The target is an MD-2-related lipid-recognition domain-containing protein from Unionidae.

Target sequence: MYLKLSHLCWVIYLVTLSDAMTLGDQIKEAFAEFVLDTESFLQLDEHGKVVNCGPSNMSLTWTPKTINSKGTLTIDGYAQFPAEFQTGTILMDVKYKIFHRTMKFQVTCSMMQTYGIPVQCPVKQGQTVKGQFTIKDLSALSSIHGSIEVKILLYNNSGTQLFCGIVIADVN

Starting binder sequence: GKVPAPGLVLLMIAFLRQALQQEIDAGADSDESELFKKFLRSMIALLENGGVPVILDVKQPDEPDN

The two are predicted to dock like this:
Amino acid sequence: MYLKLSHLCWVIYLVTLSDAMTLGDQIKEAFAEFVLDTESFLQLDEHGKVVNCGPSNMSLTWTPKTINSKGTLTIDGYAQFPAEFQTGTILMDVKYKIFHRTMKFQVTCSMMQTYGIPVQCPVKQGQTVKGQFTIKDLSALSSIHGSIEVKILLYNNSGTQLFCGIVIADVN
Amino acid sequence: GKVPAPGLVLLMIAFLRQALQQEIDAGADSDESELFKKFLRSMIALLENGGVPVILDVKQPDEPDN
Repeated sequence: MYLKLSHLCWVIYLVTLSDAMTLGDQIKEAFAEFVLDTESFLQLDEHGKVVNCGPSNMSLTWTPKTINSKGTLTIDGYAQFPAEFQTGTILMDVKYKIFHRTMKFQVTCSMMQTYGIPVQCPVKQGQTVKGQFTIKDLSALSSIHGSIEVKILLYNNSGTQLFCGIVIADVN
Repeated sequence: GKVPAPGLVLLMIAFLRQALQQEIDAGADSDESELFKKFLRSMIALLENGGVPVILDVKQPDEPDN
């Protein structure tokens, strides 16, 4: 919660600052620290498999492990929601070559229904989603080479972390 | 949109388009920004042109398996 307090000693008005922070601000601060702690995850050499960095039941794998723009790509995944989801926030940190970007998206259960995902809203605690996605034309990746690192967090509007994943994908 | 891109793919495309527009609106004139925009355009094209059905199996916590 008060990660900046550990750096500033105990004399600090940071307790009063934390009382002024909104839930959205708290999520942003937690994500910034997650991003800054990137080095602790560099030892997780999980090619073709997402590293589950959260307590929730989630798995995502892809084949082949090394992605080639002249080949195909199959992605298999499942997830079990650890808490109710009506609205929430996806936070993504993406690194590729010289760029490093943080992206934030608002996501709702009704958006999932609108796009045809067969969920009941709100998504109940314990609900499981399982899927497979195959891309047969990877030519759009012809200019993408090397390692892509993506850190993903999903929070609901109560501030509960639903999913945490780290993707390290190699593209030839 | 068209029917052939199932829900998660369409949702990801929408998010990537939002990220691309935000980068354009920021207006940075840098090699880093140009590479990121190129990356986003490649990801959007990949998903739009993939034409691959997403198979979703959704179970409620108290539903019986059939």

All structures and binding effects described here are computed predictions that only experiments could confirm.

## Round 1: M43F

What happens when the binder's Met43 becomes phenylalanine? In M43F, the old residue sits in helix 2 and only grazes the target's Leu141.

The mutant scores far above the starting design and becomes the template, the design on which further mutations are made. Phe43 rests against both Leu141 and Ile148, although the binder's Val52 loses contact with target Ile135. The broad, rigid ring probably fills a hydrophobic space that methionine leaves partly empty.

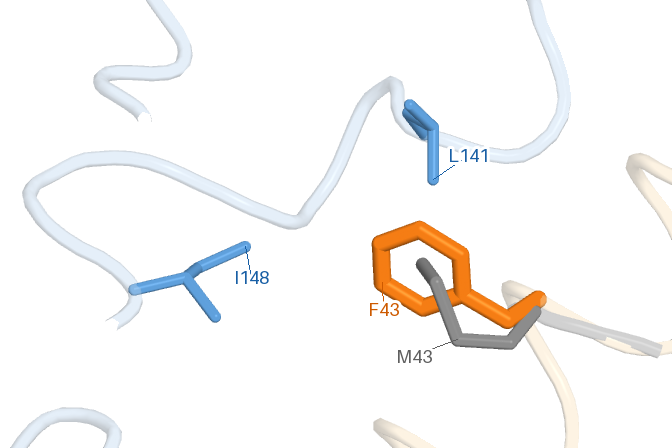
M43F beside target Leu141 and Ile148, with the old side chain in gray, the new one in orange and target residues in blue. Only one of the repeated predictions is pictured each time, with dashes for its possible hydrogen bonds; the text counts only contacts that most of the models share.

## Round 2: N49D

How does N49D affect the binder? Asn49, at the end of helix 2, has no consistent contact with the target.

The mutation is expected to hurt and is dropped. Asp49 finds no partner either, while the binder's Val3 and Leu8 lose their contacts with target Pro118 and Ile117. The contacts do not explain how this distant change causes those losses.

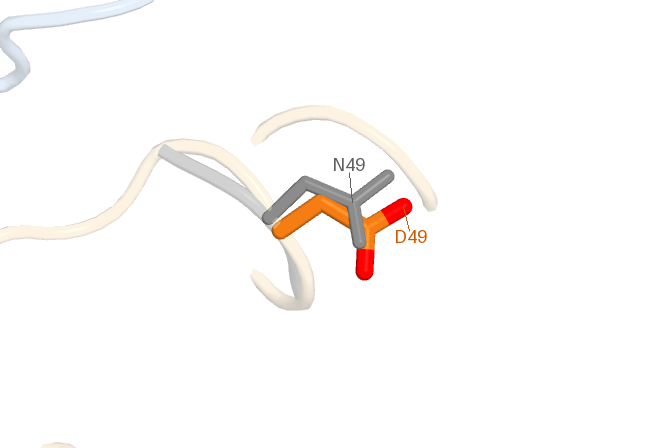
N49D, with no target residue near enough to draw.

## Round 3: L10E/S33Y/F39W

What does L10E/S33Y/F39W do? Leu10 in helix 1 lies against the target's Tyr115. In helix 2, Ser33 brushes target Arg101, and Phe39 nestles among Val94, Tyr96, Phe99 and Ile148.

This variant scores far below the template. Glu10 keeps Tyr115, Tyr33 leans on Arg101, and Trp39 exchanges Ile148 for Ile144. The binder's Val9 and Leu47 lose target Phe133, and Ala19 loses Met103. The larger tryptophan may shift the helices, but the three effects cannot be separated.

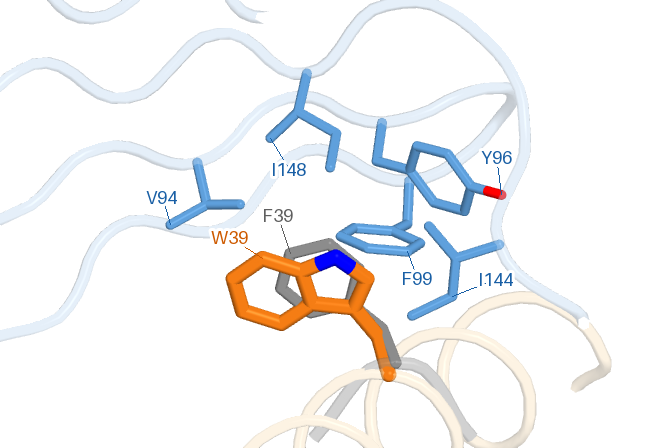
F39W among target Val94, Tyr96, Phe99, Ile144 and Ile148.

## Round 4: D31S/A45V/V52L

How does the binder fare with D31S/A45V/V52L? Asp31 and Ala45 in helix 2 skim the target's Ile98 and Ala140, respectively. Val52, in the binder's strand, contacts target Thr134 and forms a backbone hydrogen bond with it.

The combination is expected to hurt, so the template stays. Ser31 remains marginal and Val45 settles against Ala140, but Leu52 loses the hydrogen bond and nearly all contact with Thr134. Leucine favors strands less than the β-branched valine does, which may contribute.

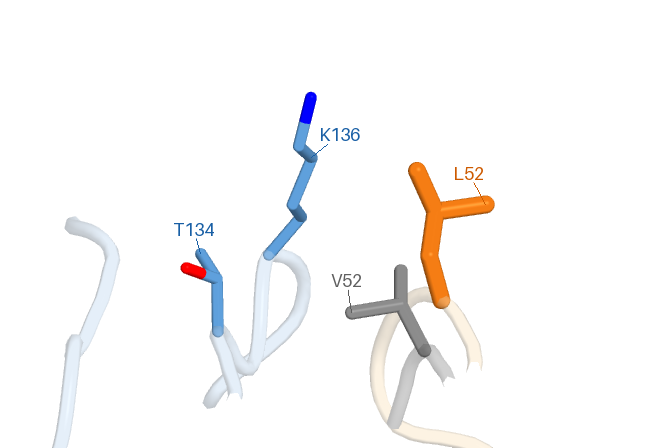
V52L near target Thr134 and Lys136.

## Round 5: L11F/E32Q/V54A

What follows from L11F/E32Q/V54A? Leu11 in helix 1 touches the target's Tyr115, and Val54 in the strand touches Phe133. Glu32 in helix 2 lies along target Ile98, Phe99 and Arg101, hydrogen-bonds to the His100 backbone and forms a salt bridge with Arg101.

The result scores far below the template, and the binder can no longer be placed reliably on the target. Losing a charge, shrinking one hydrophobic side chain and enlarging another could each play a part.

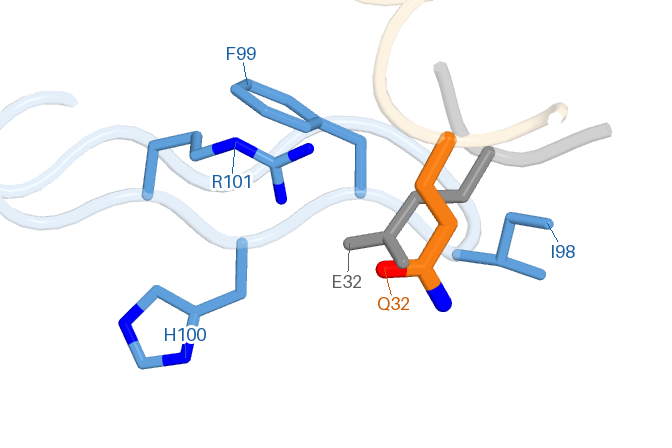
E32Q with target Ile98, Phe99, His100 and Arg101.

## Round 6: F15Y/E32M/K59S

What is the effect of F15Y/E32M/K59S? Phe15 in helix 1 sits among the target's Ile90, Phe105, Val107 and Met111. Glu32 pairs with target Arg101, and Lys59 in the strand makes a backbone hydrogen bond with Thr128.

These mutations are expected to hurt badly and are discarded. The modelled position is too uncertain to show new contacts. Tyrosine may bring a hydroxyl into oily surroundings, and methionine cannot make a salt bridge. Rounds 5 and 6 both remove Glu32, but neither tests it alone.

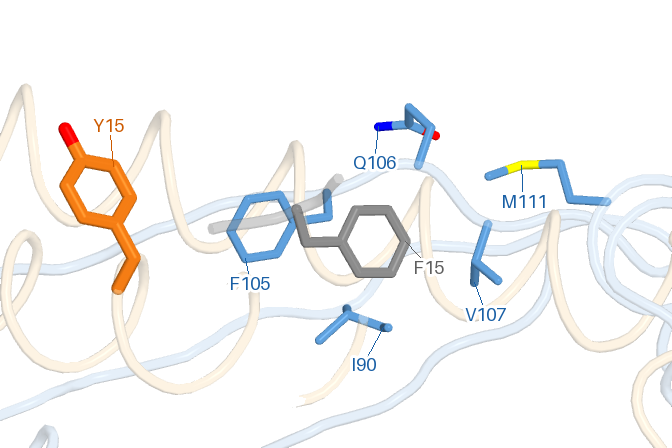
F15Y laid onto the earlier design's pose, near target Ile90, Phe105, Val107 and Met111.

## Round 7: L11K

What about L11K on its own? Leu11 gives helix 1 a nonpolar contact with the target's Tyr115.

Lysine scores below leucine, which stays. Lys11 reaches target Phe105 and Met111 instead, and its neighbors rearrange: the binder's Leu8 leaves Ile117 for Met111 and Tyr115, Gly7 loses its backbone hydrogen bond to Tyr115, and Val3 loses Pro118. A charge on this hydrophobic face probably makes the helix sit differently.

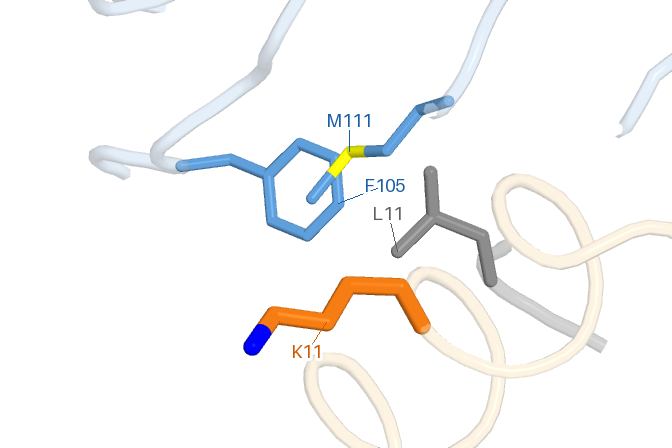
L11K near target Phe105 and Met111, with the old binder laid onto the new pose.

## Round 8: A19V/L35E/P61M

Where does A19V/L35E/P61M lead? Ala19 in helix 1 meets the target's Met103 and Phe105, and Leu35 in helix 2 meets Tyr96, Lys97 and Phe99. Pro61, in the loop after the strand, rests along target Lys124 through Gln127.

The trio scores far below the template. Glu35 forms a salt bridge with Lys97 and touches Ile98, but Val19 keeps only Met103 and Met61 makes just glancing contacts. The binder's Phe15 also loses target Ile90 and Val107. Valine may prop helix 1 away from the surface, and methionine lacks proline's rigidity, though neither is tested alone.

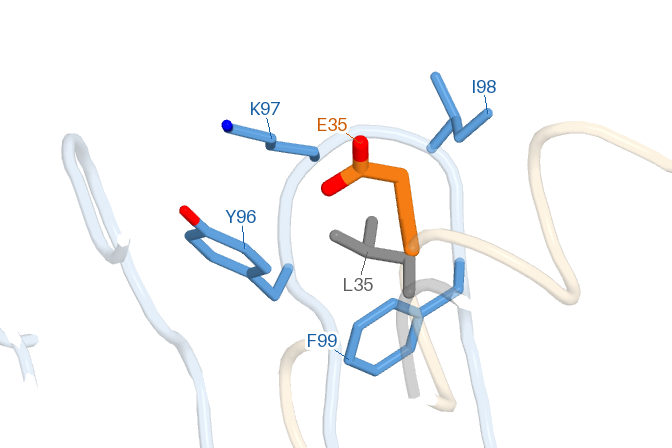
L35E beside target Tyr96, Lys97, Ile98 and Phe99.

## Round 9: V3L

How does V3L play out? Val3, in the binder's opening loop, touches the target's Pro118.

The change is expected to hurt and is not kept. Leu3 has no lasting contact. The binder's Val52 gains target Phe133, but Leu47 loses it, Ala19 loses Met103, and Gly7 loses its hydrogen bond to Tyr115. The shorter valine may fit Pro118 better, although that does not explain the distant changes.

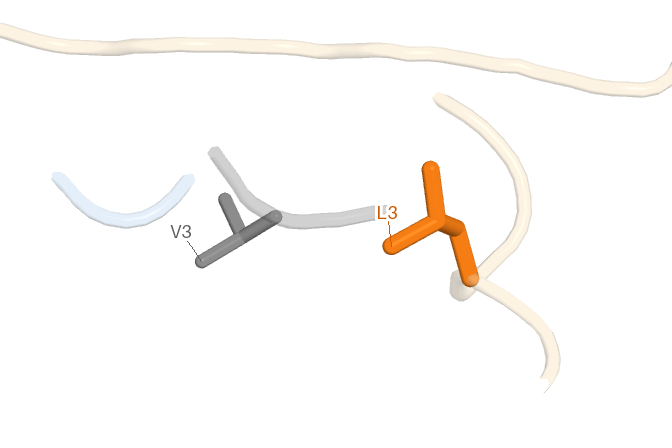
V3L, with the old binder laid onto the new pose and no target residue near enough to draw.

## Round 10: D31E/S33D/V52P

What comes of D31E/S33D/V52P? Asp31 and Ser33 lie at the fringes of the target's Ile98 and Arg101, while Val52 pairs its backbone with Thr134.

The variant scores below the template and is set aside. Glu31 now rests on Ile98 and Asp33 forms a salt bridge with Arg101, but Pro52 comes away from the target. Proline has no backbone NH to donate, so disturbed strand pairing may outweigh the new contacts.

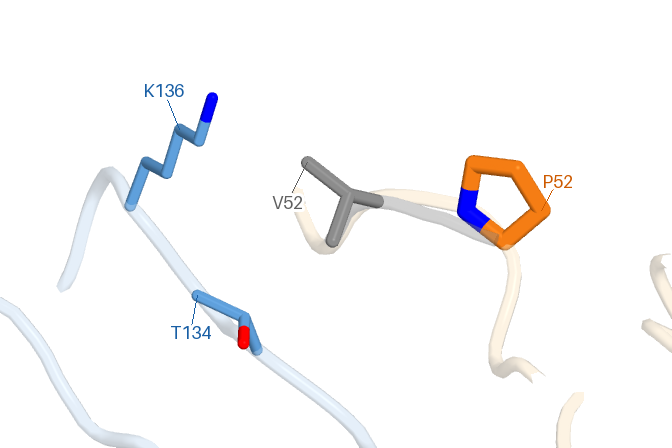
V52P near target Thr134 and Lys136.

## Round 11: L10D/L35E/L46M

What happens with L10D/L35E/L46M? Leu10 touches the target's Tyr115, and Leu35 touches Tyr96, Lys97 and Phe99. Leu46 in helix 2 sits against target Ile135, Leu138 and Leu141.

Together they are expected to help, and this becomes the template. Asp10 and Met46 keep their predecessors' partners, while Glu35 forms a salt bridge with Lys97 and touches Ile98 and Phe99. The binder's Gly50 and Pro53 gain backbone hydrogen bonds to target Asp137 and Thr134, and Val52 regains Ile135, although Gly7 loses its bond to Tyr115.

Flexible methionine may let the nearby strand settle closer, but no single mutation can take the credit. L35E also appears in round 8, so its salt bridge does not guarantee a gain.

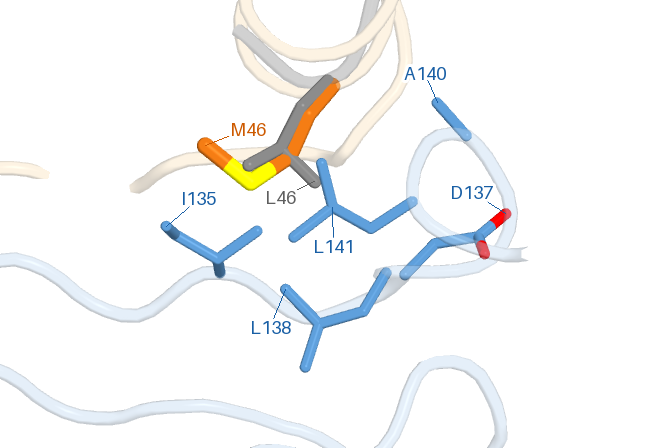
L46M with target Ile135, Asp137, Leu138, Ala140 and Leu141.

## Round 12: L8V/L11I/F39P

How does L8V/L11I/F39P turn out? In helix 1, Leu8 contacts the target's Ile117 and Phe133, and Leu11 contacts Met111 and Tyr115. Phe39 occupies the patch formed by target Val94, Tyr96, Phe99 and Ile148.

The design scores far below the template and yields no trustworthy binding position. Proline likely disrupts helix 2, and two β-branched residues may weaken helix 1, so the damage could come from the fold as much as from lost contacts.

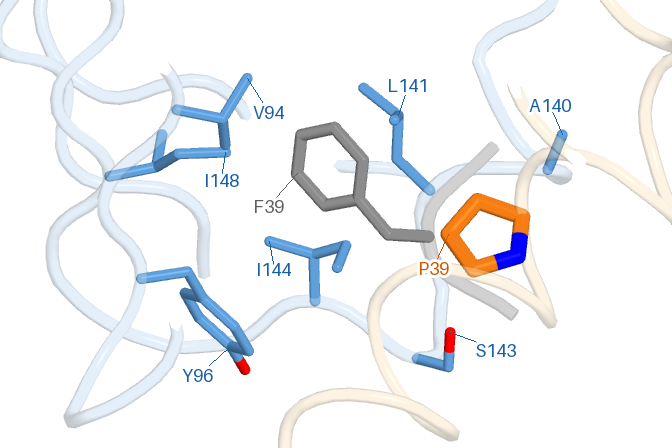
F39P near target Val94, Tyr96, Leu141, Ile144 and Ile148.

## Round 13: P53E

What does P53E change? Pro53 in the strand touches the target's Thr134 and Lys136 and makes a backbone hydrogen bond with Thr134.

The mutant scores above the template and replaces it. Glu53 keeps the hydrogen bond, lies along Lys136 and adds a salt bridge to it. Charge pairing is the likely benefit, perhaps helped by removing proline's constraint from the strand.

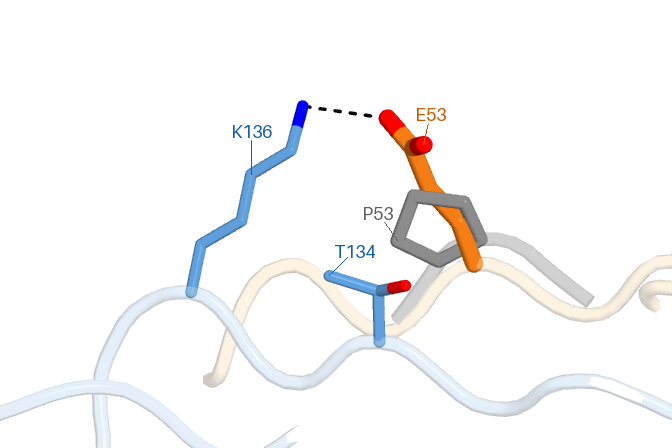
P53E beside target Thr134 and Lys136.

## Round 14: F39V

What does F39V do by itself? The Phe39 ring contacts the target's Val94, Tyr96, Phe99 and Ile148.

The variant scores about level with the template, so phenylalanine stays. Val39 keeps Tyr96 and Phe99 and picks up Ile144 while losing the other two. The binder's Glu35 trades its Lys97 salt bridge for contact with target Tyr96. A smaller hydrophobic residue apparently suffices, so losing the ring is unlikely to explain round 12 by itself.

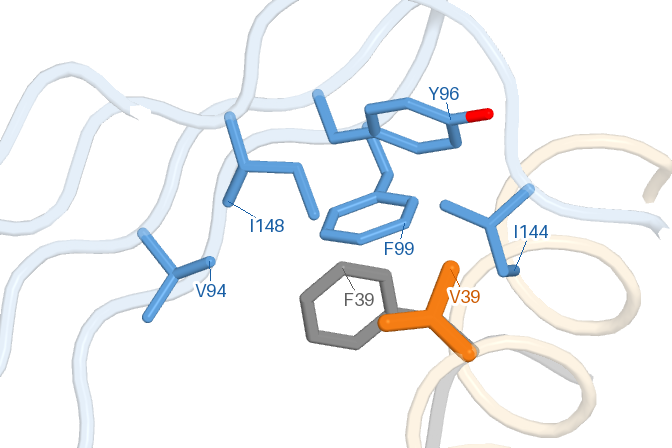
F39V among target Val94, Tyr96, Phe99, Ile144 and Ile148.

## Round 15: A45E

How does A45E compare? Ala45 in helix 2 makes only faint contact with the target's Ala140.

The mutation is expected to make little difference and is not adopted. Glu45 rests against Ala140 but forms no salt bridge. This position probably lies on the rim, where the charge can stay in water.

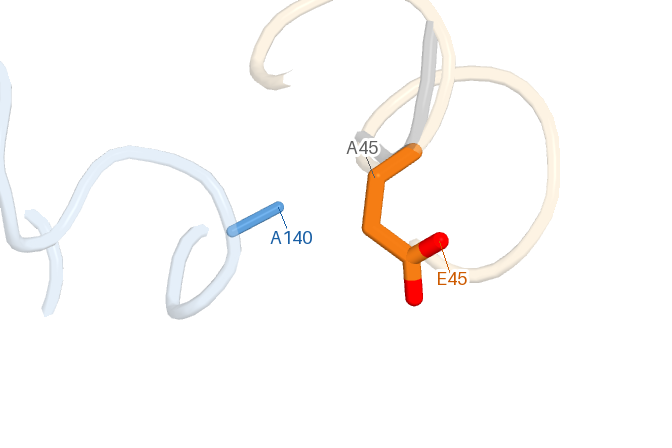
A45E next to target Ala140.

## Round 16: S42D

What results from S42D? Ser42 in helix 2 lies against the target's Ile144.

It scores roughly the same as the template, which is retained. Asp42 only brushes target Ala140, Leu141, Ser143 and Ile144, while the binder's Lys38 gains a hydrogen bond to Ser143. The gain and the looser contact may cancel.

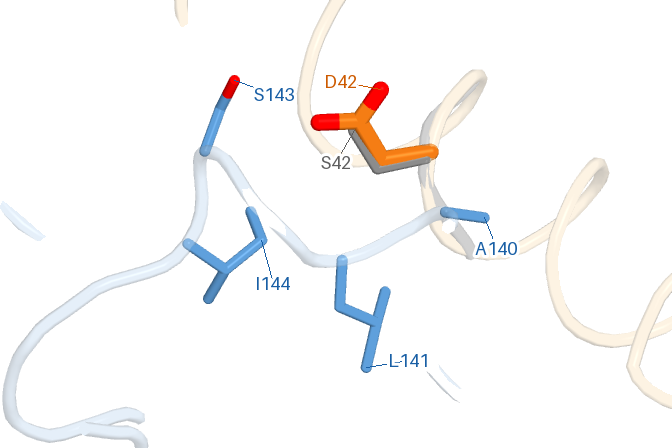
S42D near target Ala140, Leu141, Ser143 and Ile144.

## What the target wants

The best design is the round 13 template, carrying L10D/L35E/M43F/L46M/P53E. It scores far above the starting design, and its interface is predicted with confidence.

Final binder sequence: GKVPAPGLVDLMIAFLRQALQQEIDAGADSDESEEFKKFLRSFIAMLENGGVEVILDVKQPDEPDN

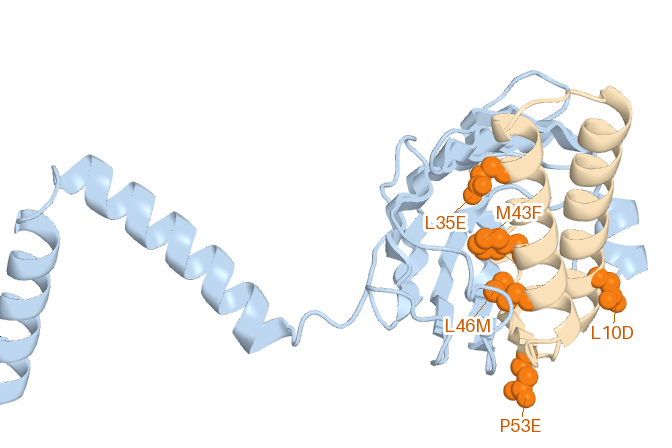
The final complex, with the target in pale blue, the binder in pale orange and side chains that differ from the start as orange spheres.

The predictions favor two helices with hydrophobic faces. In helix 2, the clearest gain comes from phenylalanine at binder position 43, against target Leu141 and Ile148. Phe36, Phe39 and Met46 extend that face, and valine can stand in at position 39. In helix 1, nonpolar Leu8, Leu11, Met12, Phe15 and Ala19 cover the surface around target Phe105, Met111, Tyr115 and Phe133.

They also favor a strand whose residues 53, 55, 57 and 59 pair with the backbone of target Thr134, Gln132, Lys130 and Thr128, with valine kept at position 52. Acidic side chains suit the basic rim: the binder's Glu53 meets Lys136, Glu35 meets Lys97, and Glu23 meets Arg101. Only Glu53 is tested alone. Positions 42 and 45 accept an acid without predicted gain.

The single mutations to avoid are L11K, V3L and N49D. Proline at position 39 or 52, tryptophan at 39, and replacements of Phe15, Ala19, Glu32 or Pro61 also look unfavorable, though that evidence comes only from combined mutations.